The starting design is a 66-residue minibinder that lays two helices against a bacterial carboxymuconolactone decarboxylase.

Target sequence: MPHINLPDLPGIVGLLVQYPHTAGPLNGLADALLRGPSSLTPGERETIAATVSSRNECGYCSGVHGAVADHLLHQEGKPAEHARTDPKMQALLSIAEKVRVDGRSVSGADIDLARTHGADDKAIHDTVLIAAAFSMFNRYVDGLATLTPPEPEMYAQHARTIAEGGYLRQP

Starting binder: DTEEEIYQEAKKDFQKESAEKFDEYWEIYLSNGGDLSREEFKAYYNEVMDQLFEMMWMAFQAKYLN

Predicted complex (target, then binder):
């Protein structure tokens, strides 16, 4: 049960609905980071967000952004295990984990490794800020105990309908 | 085609359910000291809910359609 009076909506969504004045800046930051200009693809950036959220044990945030990352990586022609197999992503995710714990622990060696694998300054910037921003979002969502699944039956019903009926997209 | 038809029907159903919840969530908004007009809040609410639907649809595609 949430600690404050909120709509029966998942995770951050109830907060965004109820507090538009802070929701605007929060959405603006997330959009700029996750969909704005970057040398990292949207799938790669969602992967960073999902990994940080998982490491912070935010089940809602890691579940949502993990699924979005998987979808976007597929659209980009990348394997689901892209983060585990791409050396640039491995170096950037190591930086993101240090930022999650203590930003001062990021070393020149961490930066050099990311650059060796082709990360430019914008990619490093985006990685660091995504890690910090999603830690803030994770604490916001969890600090108010927002984990209230909305009509999961409706969502699950649509998923089962597509899975059972099949259509041209499925082999 | 078929996926587009399923998407549009799912979106329509979600929007209908979202509309049915609007007055409940509007009352919560007012009780929390909300300062938007009902019309402004409704436009904003619909935009947020449309974004939620797109995230749910994307997650569904990744889990069941990839």

The end of binder helix 1, the connecting loop and the first half of helix 2 cover the target's N-terminal segment, from N5 to P20. The rest of helix 2 runs past the target helix bearing V64, V68 and H71 and, along with the start of helix 1, meets the target's C-terminal region around Y155 and Y167. All structures and outcomes here are computed, and none has been checked by experiment.

## Variant 1: E3N

Binder E3, at the start of helix 1, only grazes target Y167. With asparagine there, predicted binding is essentially unchanged. N3 finds no lasting partner, so the position seems peripheral. The starting design stays in place.

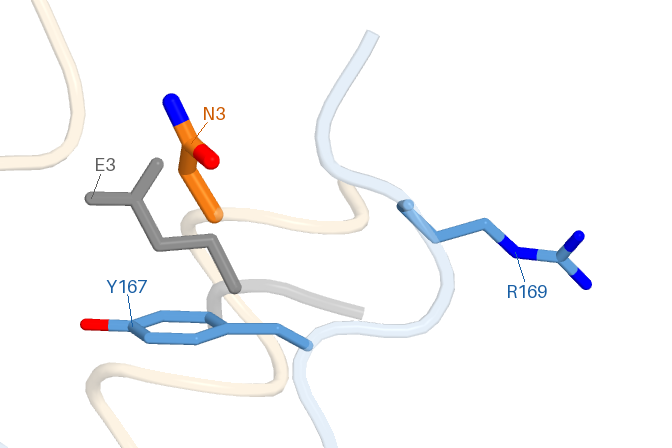
E3N near target Y167 and R169, with the old side chain in gray, the new one in orange and target residues in blue. Dashes in these pictures mark polar contacts in a single prediction; a bond that most other predictions lack is treated as absent in the text.

## Variant 2: Y29H

Late in helix 1, binder Y29 lies against target Q18 and P20, and its backbone hydrogen-bonds to Q18. The histidine variant ranks far lower and is dropped. H29 keeps the backbone bond but gives up the packing, and binder N32 loses its own bond to Q18. The smaller, more polar ring probably cannot cover this surface as tyrosine does.

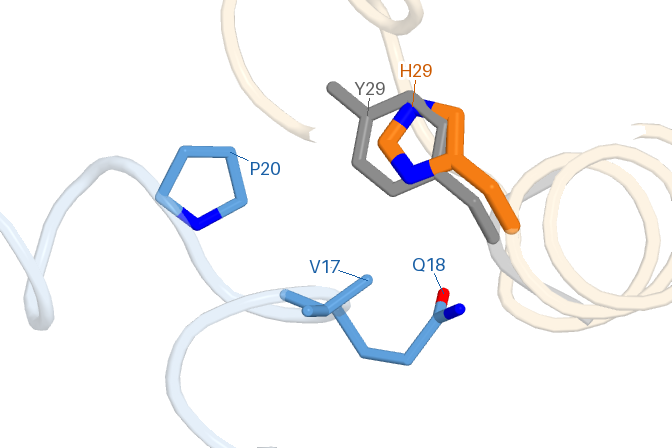
Y29H beside target V17, Q18 and P20.

## Variant 3: T2Y

T2 sits in the binder's N-terminal loop, brushing target Y167. Tyrosine leaves the ranking about where it was and is not kept. Its ring only skims target R169, so the added bulk apparently finds little to settle against.

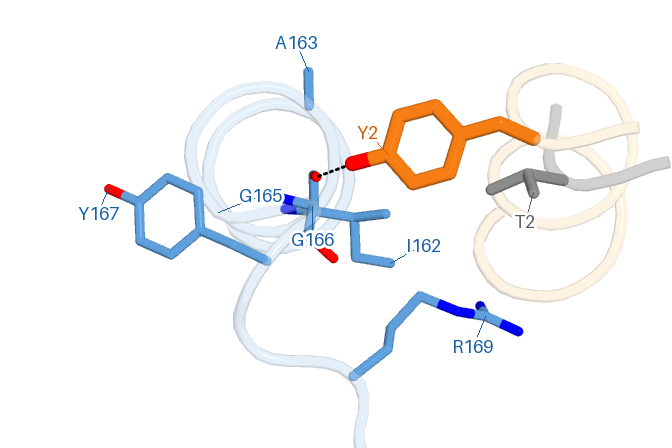
T2Y with target I162, Y167, R169 and their neighbors.

## Variant 4: L52H

Midway along helix 2, binder L52 contacts target P10 and V13. Histidine is computed to be favorable, making this the best design so far. H52 keeps V13 and trades P10 for target Y155, while binder M56 picks up target P152. A flat ring with some polarity may fit better than a branched aliphatic chain where the target's N- and C-terminal regions meet.

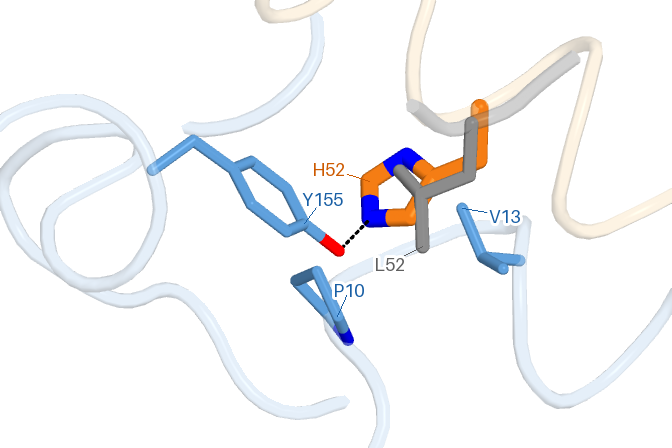
L52H among target P10, V13 and Y155.

## Variant 5: N32L+F60W

Binder N32, at the end of helix 1, hydrogen-bonds to target Q18 and the backbone of target N5. Binder F60, in helix 2, rests on target A156 and A159. Predicted binding is much weaker with the pair, and neither is retained.

L32 touches Q18, but its side chain cannot hydrogen-bond, and W60 contacts only A159 despite its size. Losing the amide is a plausible cause, though a poor fit of the indole could matter too.

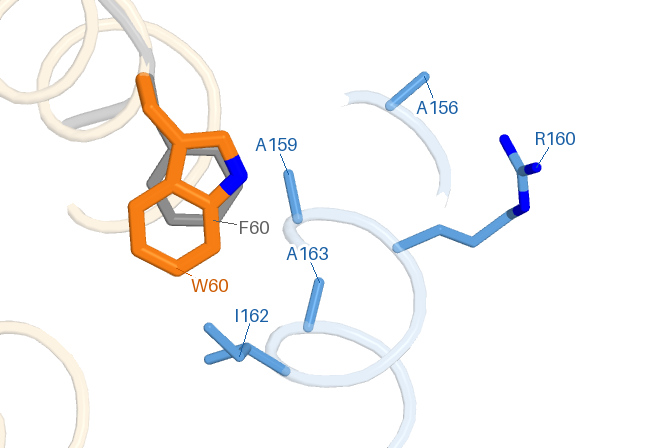
F60W against target A156, A159 and I162.

## Variant 6: F14A+E24K

Both positions are in binder helix 1, where F14 leans on target Y155 and E24 has no persistent partner. The variant ranks about level with the best design so far and is set aside.

K24 forms a salt bridge with target D8, while A14 scarcely reaches target H158. Binder A59 now meets Y155, and binder S31 loses its bond to target N5. Gains and losses may cancel, or neither mutation may matter much.

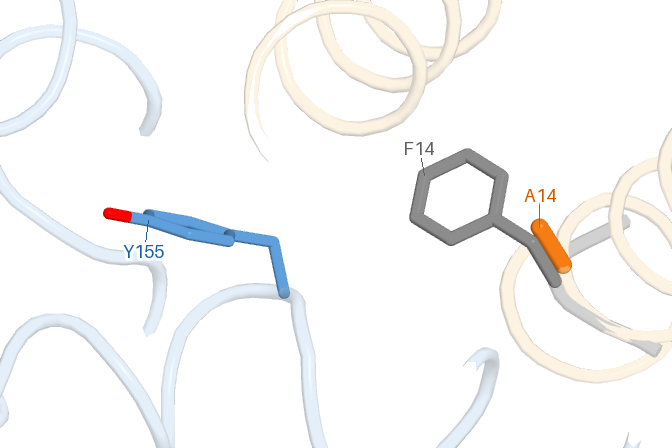
F14A next to target Y155.

## Variant 7: D1M+A10M

The binder's first residue, D1, does not engage the target, and A10 in helix 1 only just reaches target I162. With two methionines, predicted binding is stronger, and both join L52H in the best design so far.

M10 lies across target M154, Y155 and H158, whereas M1 merely brushes target L168. Binder L65 also settles against target Y167. A long, flexible nonpolar chain filling space that alanine left open is the likeliest explanation, although the two mutations are not tested separately.

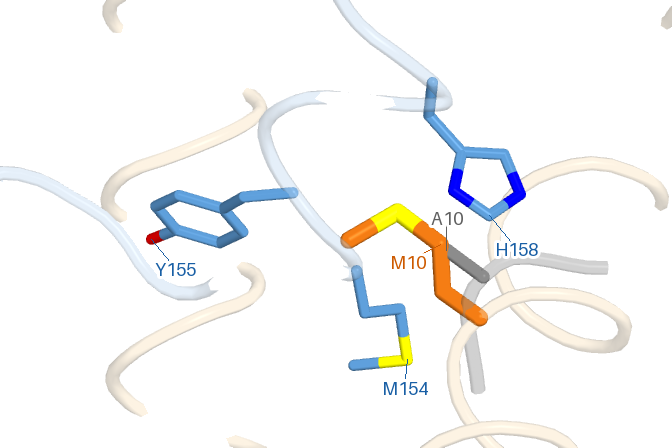
A10M with target M154, Y155 and H158.

## Variant 8: H52Y

In the best design so far, binder H52 contacts just target V13. Tyrosine is computed to be roughly neutral, so histidine stays. Y52 touches target P10 as well as V13, while binder L65 loses its packing with target Y167. Histidine outranks leucine and tyrosine matches histidine, which suggests that a polar aromatic ring matters more than any particular contact.

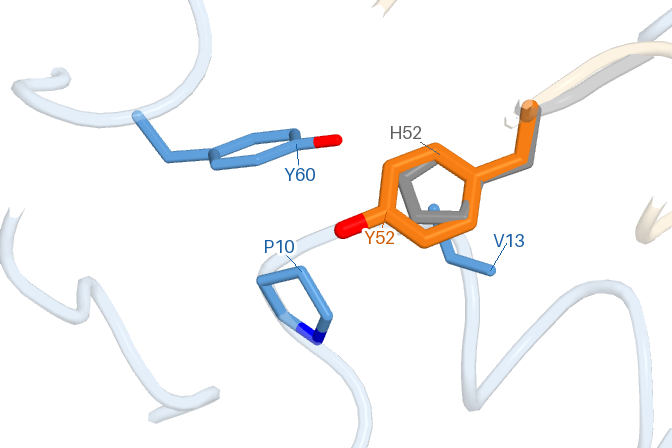
H52Y near target P10, V13 and Y60.

## Variant 9: A62L+Y64V

Near the end of helix 2, binder A62 sits against target D70 and H71. Binder Y64 contacts target A159 and hydrogen-bonds to target E151 and, through its backbone, to Y167. This combination is computed to be strongly unfavorable and is discarded.

L62 extends to target H74, but V64 disengages. The salt bridge from binder K63 to E151 and the hydrogen bond from binder N66 to H71 also disappear. The end of the helix seems to lose its seating, and either mutation could contribute.

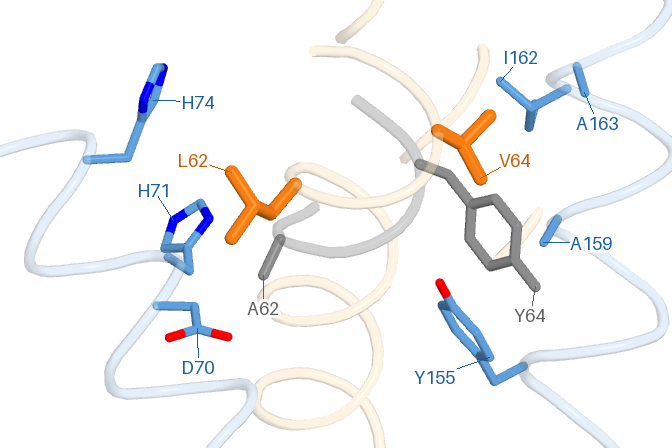
A62L+Y64V with target D70, H71, H74, Y155 and A159.

## Variant 10: Y44M

Binder Y44, in helix 2, covers target L16, V17 and P20 and hydrogen-bonds to the L16 backbone. Methionine makes little difference to predicted binding and is not adopted. M44 retains V17 and P20 without the hydrogen bond, and binder V48 takes up contact with L16, which may compensate.

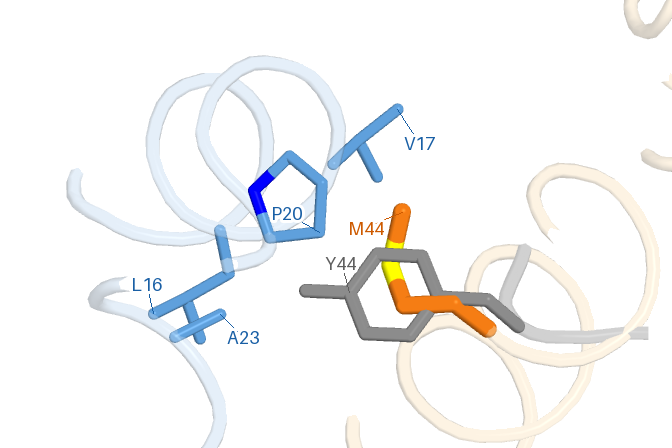
Y44M over target L16, V17, P20 and A23.

## Variant 11: A59F

A59, in binder helix 2, makes only glancing contact with target A67 and Y155. Phenylalanine ranks lower, so alanine remains. The ring does press against target A67, E151 and Y155, but target H71 loses its packing with binder A62 and its hydrogen bond with binder N66. The extra bulk probably nudges the end of the helix out of position.

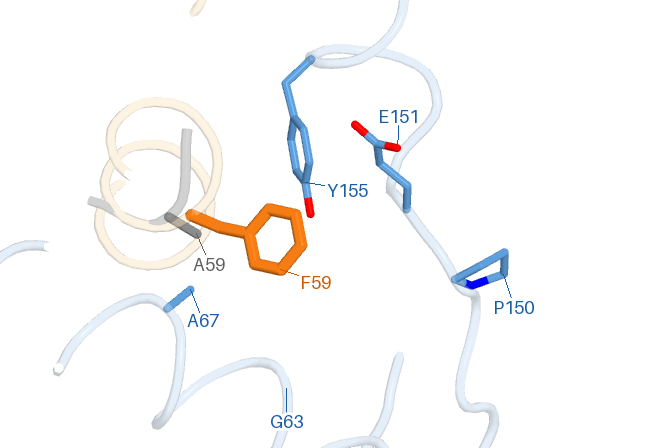
A59F among target A67, E151 and Y155.

## Variant 12: A62M

Binder A62, next to target D70 and H71, now changes alone. Predicted binding is weaker, and the mutation is dropped. Like leucine, methionine reaches target H74, but binder N66 loses both its contact with H74 and its bond to H71. That bond is missing in both variants that enlarge position 62, suggesting that a small residue leaves room for the binder's C-terminus.

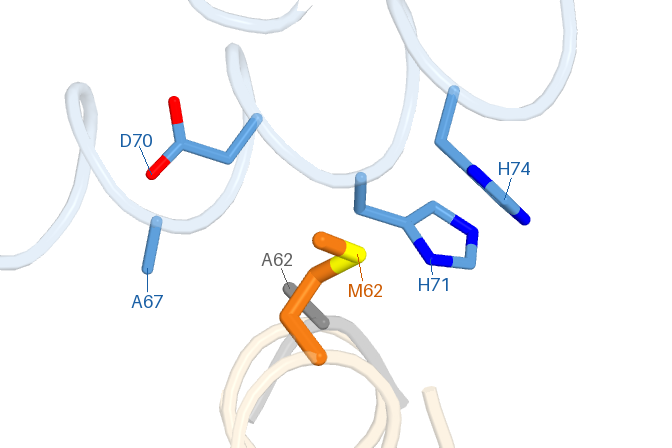
A62M beside target A67, D70, H71 and H74.

## Variant 13: Y64F

This mutation removes the hydroxyl from binder Y64, which bonds to target E151 while the ring lies on target A159. The ranking hardly moves, and tyrosine is retained. F64 makes no hydrogen bonds to the target but contacts Y155 and A159. The hydroxyl therefore looks dispensable, and any cost of valine in variant 9 more likely comes from losing the ring.

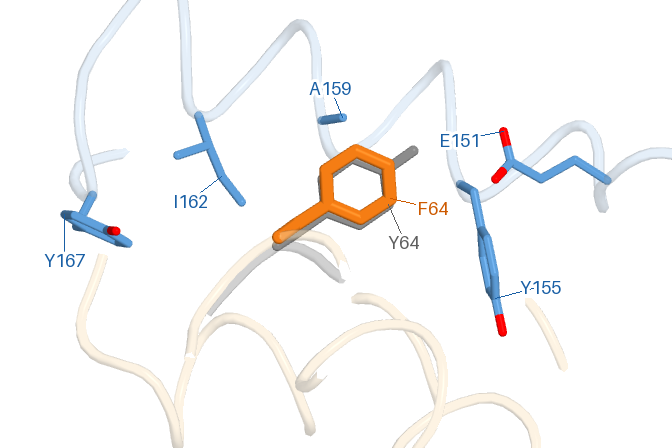
Y64F with target E151, Y155, A159, I162 and Y167.

## Variant 14: F41Y+L65A

Early in helix 2, binder F41 touches target V17. At the far end, binder L65 lies against target Y167 and bonds to it through the backbone. Together the mutations rank much lower, and neither goes forward.

Y41 keeps V17 and adds a hydrogen bond to its backbone, but A65 lets go of the target. Binder Y25 and I28 also lose interactions with target Q18. Removing leucine's nonpolar surface is a likely cost, though Y41 may also disturb its surroundings.

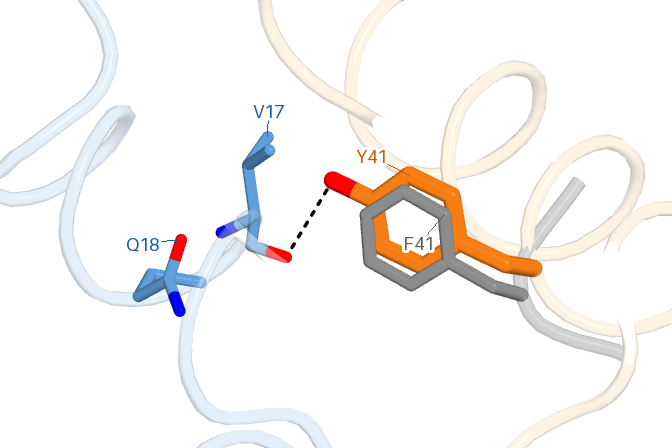
F41Y next to target V17 and Q18.

## Variant 15: D13L+S31V

In binder helix 1, D13 lightly brushes target M154 and H158, and S31 hydrogen-bonds to target N5. Predicted binding is far weaker, so the best design so far stands.

Neither new side chain holds a contact. Binder M10 also parts from H158, F14 from M154, and the Y25 backbone from target Q18. The lost serine bond is an incomplete explanation, since it also vanishes in variant 6 with no net penalty. Helix 1 may shift more broadly, through either mutation.

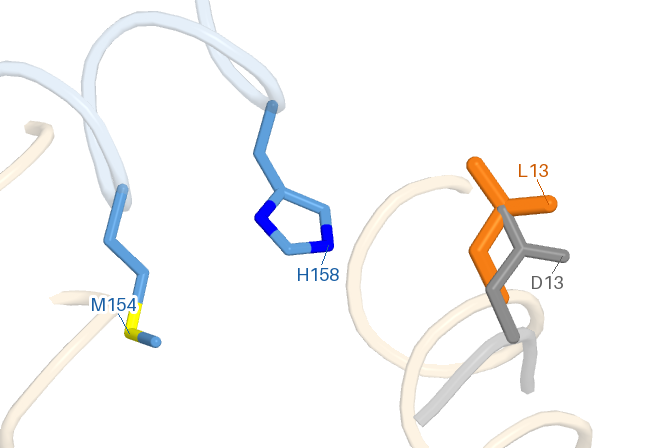
D13L near target M154 and H158.

## Variant 16: Y44V

A short, branched side chain replaces binder Y44, which spans target L16, V17 and P20. The change is computed to be about neutral and is not kept. V44 reaches only P20, while binder V48 gains L16 and binder M55 gains target V64. As with methionine, tyrosine's bulk seems unnecessary here.

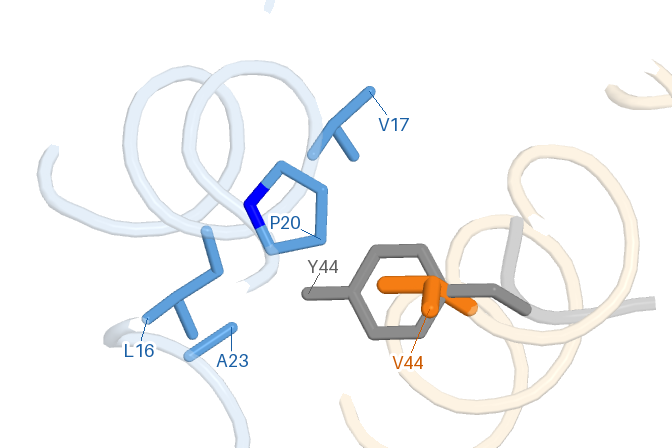
Y44V facing target L16, V17, P20 and A23.

## Variant 17: Y44H

Histidine now takes the place of binder Y44, with its bond to the target L16 backbone and its contacts with L16, V17 and P20. This variant ranks higher and becomes the best design so far.

H44 hydrogen-bonds to the backbones of both L16 and V17 while still touching V17 and P20. Binder V48 again gains L16, but it does so with methionine and valine too. The advantage therefore probably comes from a compact ring that presents its NH to the target's backbone carbonyls.

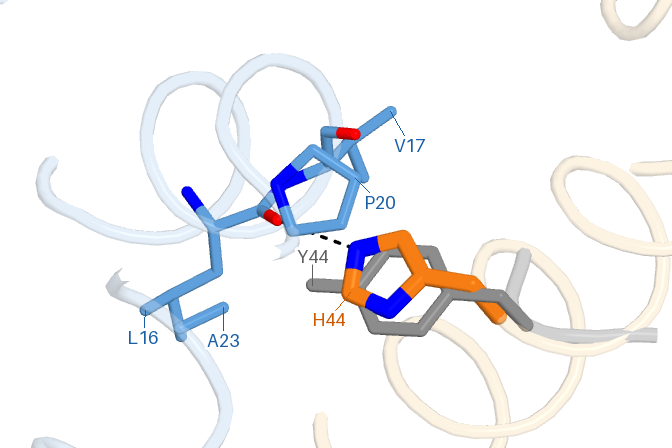
Y44H alongside target L16, V17, P20 and A23.

## What this target wants from a binder

The best design overall carries D1M+A10M+Y44H+L52H. It ranks far higher than the start, and its interface is predicted with confidence.

Final binder: MTEEEIYQEMKKDFQKESAEKFDEYWEIYLSNGGDLSREEFKAHYNEVMDQHFEMMWMAFQAKYLN

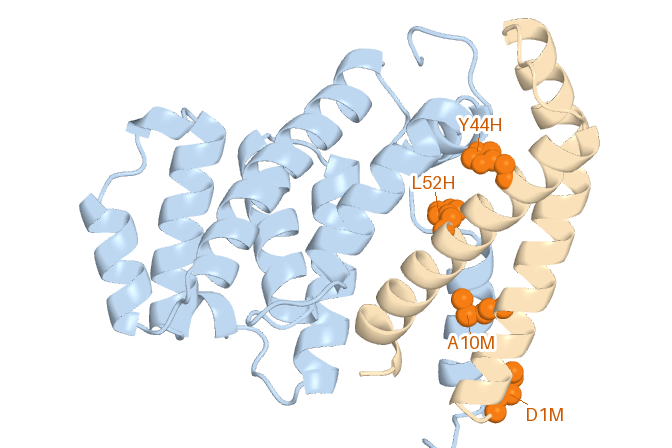
The final complex, with the target in pale blue, the binder in pale orange and the side chains that differ from the start as orange spheres.

Along the target's N-terminal segment, the predictions favor nonpolar cover combined with well-placed hydrogen bonds. On the binder, that means tyrosine at 29 over target Q18 and P20, histidine at 44 facing the backbone of target L16 and V17, and histidine or tyrosine at 52 against target V13. Binder Y25, I28, F41, Y45 and V48 complete this patch in the model. Polar S31 and N32 look worth keeping, although each is changed only as part of a pair.

Toward the target's C-terminal region, the predictions favor substantial nonpolar side chains on the binder: methionine at 10 against target M154, Y155 and H158, an aromatic ring at 64, and leucine at 65 against target Y167. Much of this evidence also comes from paired mutations. The changes tried at binder positions 2 and 3 have little effect.

The predictions disfavor bulk at binder positions 59 and 62, where alanine appears to let the end of helix 2 sit against target H71. Larger residues there gain contacts of their own, but their neighbors lose others, and predicted binding is weaker.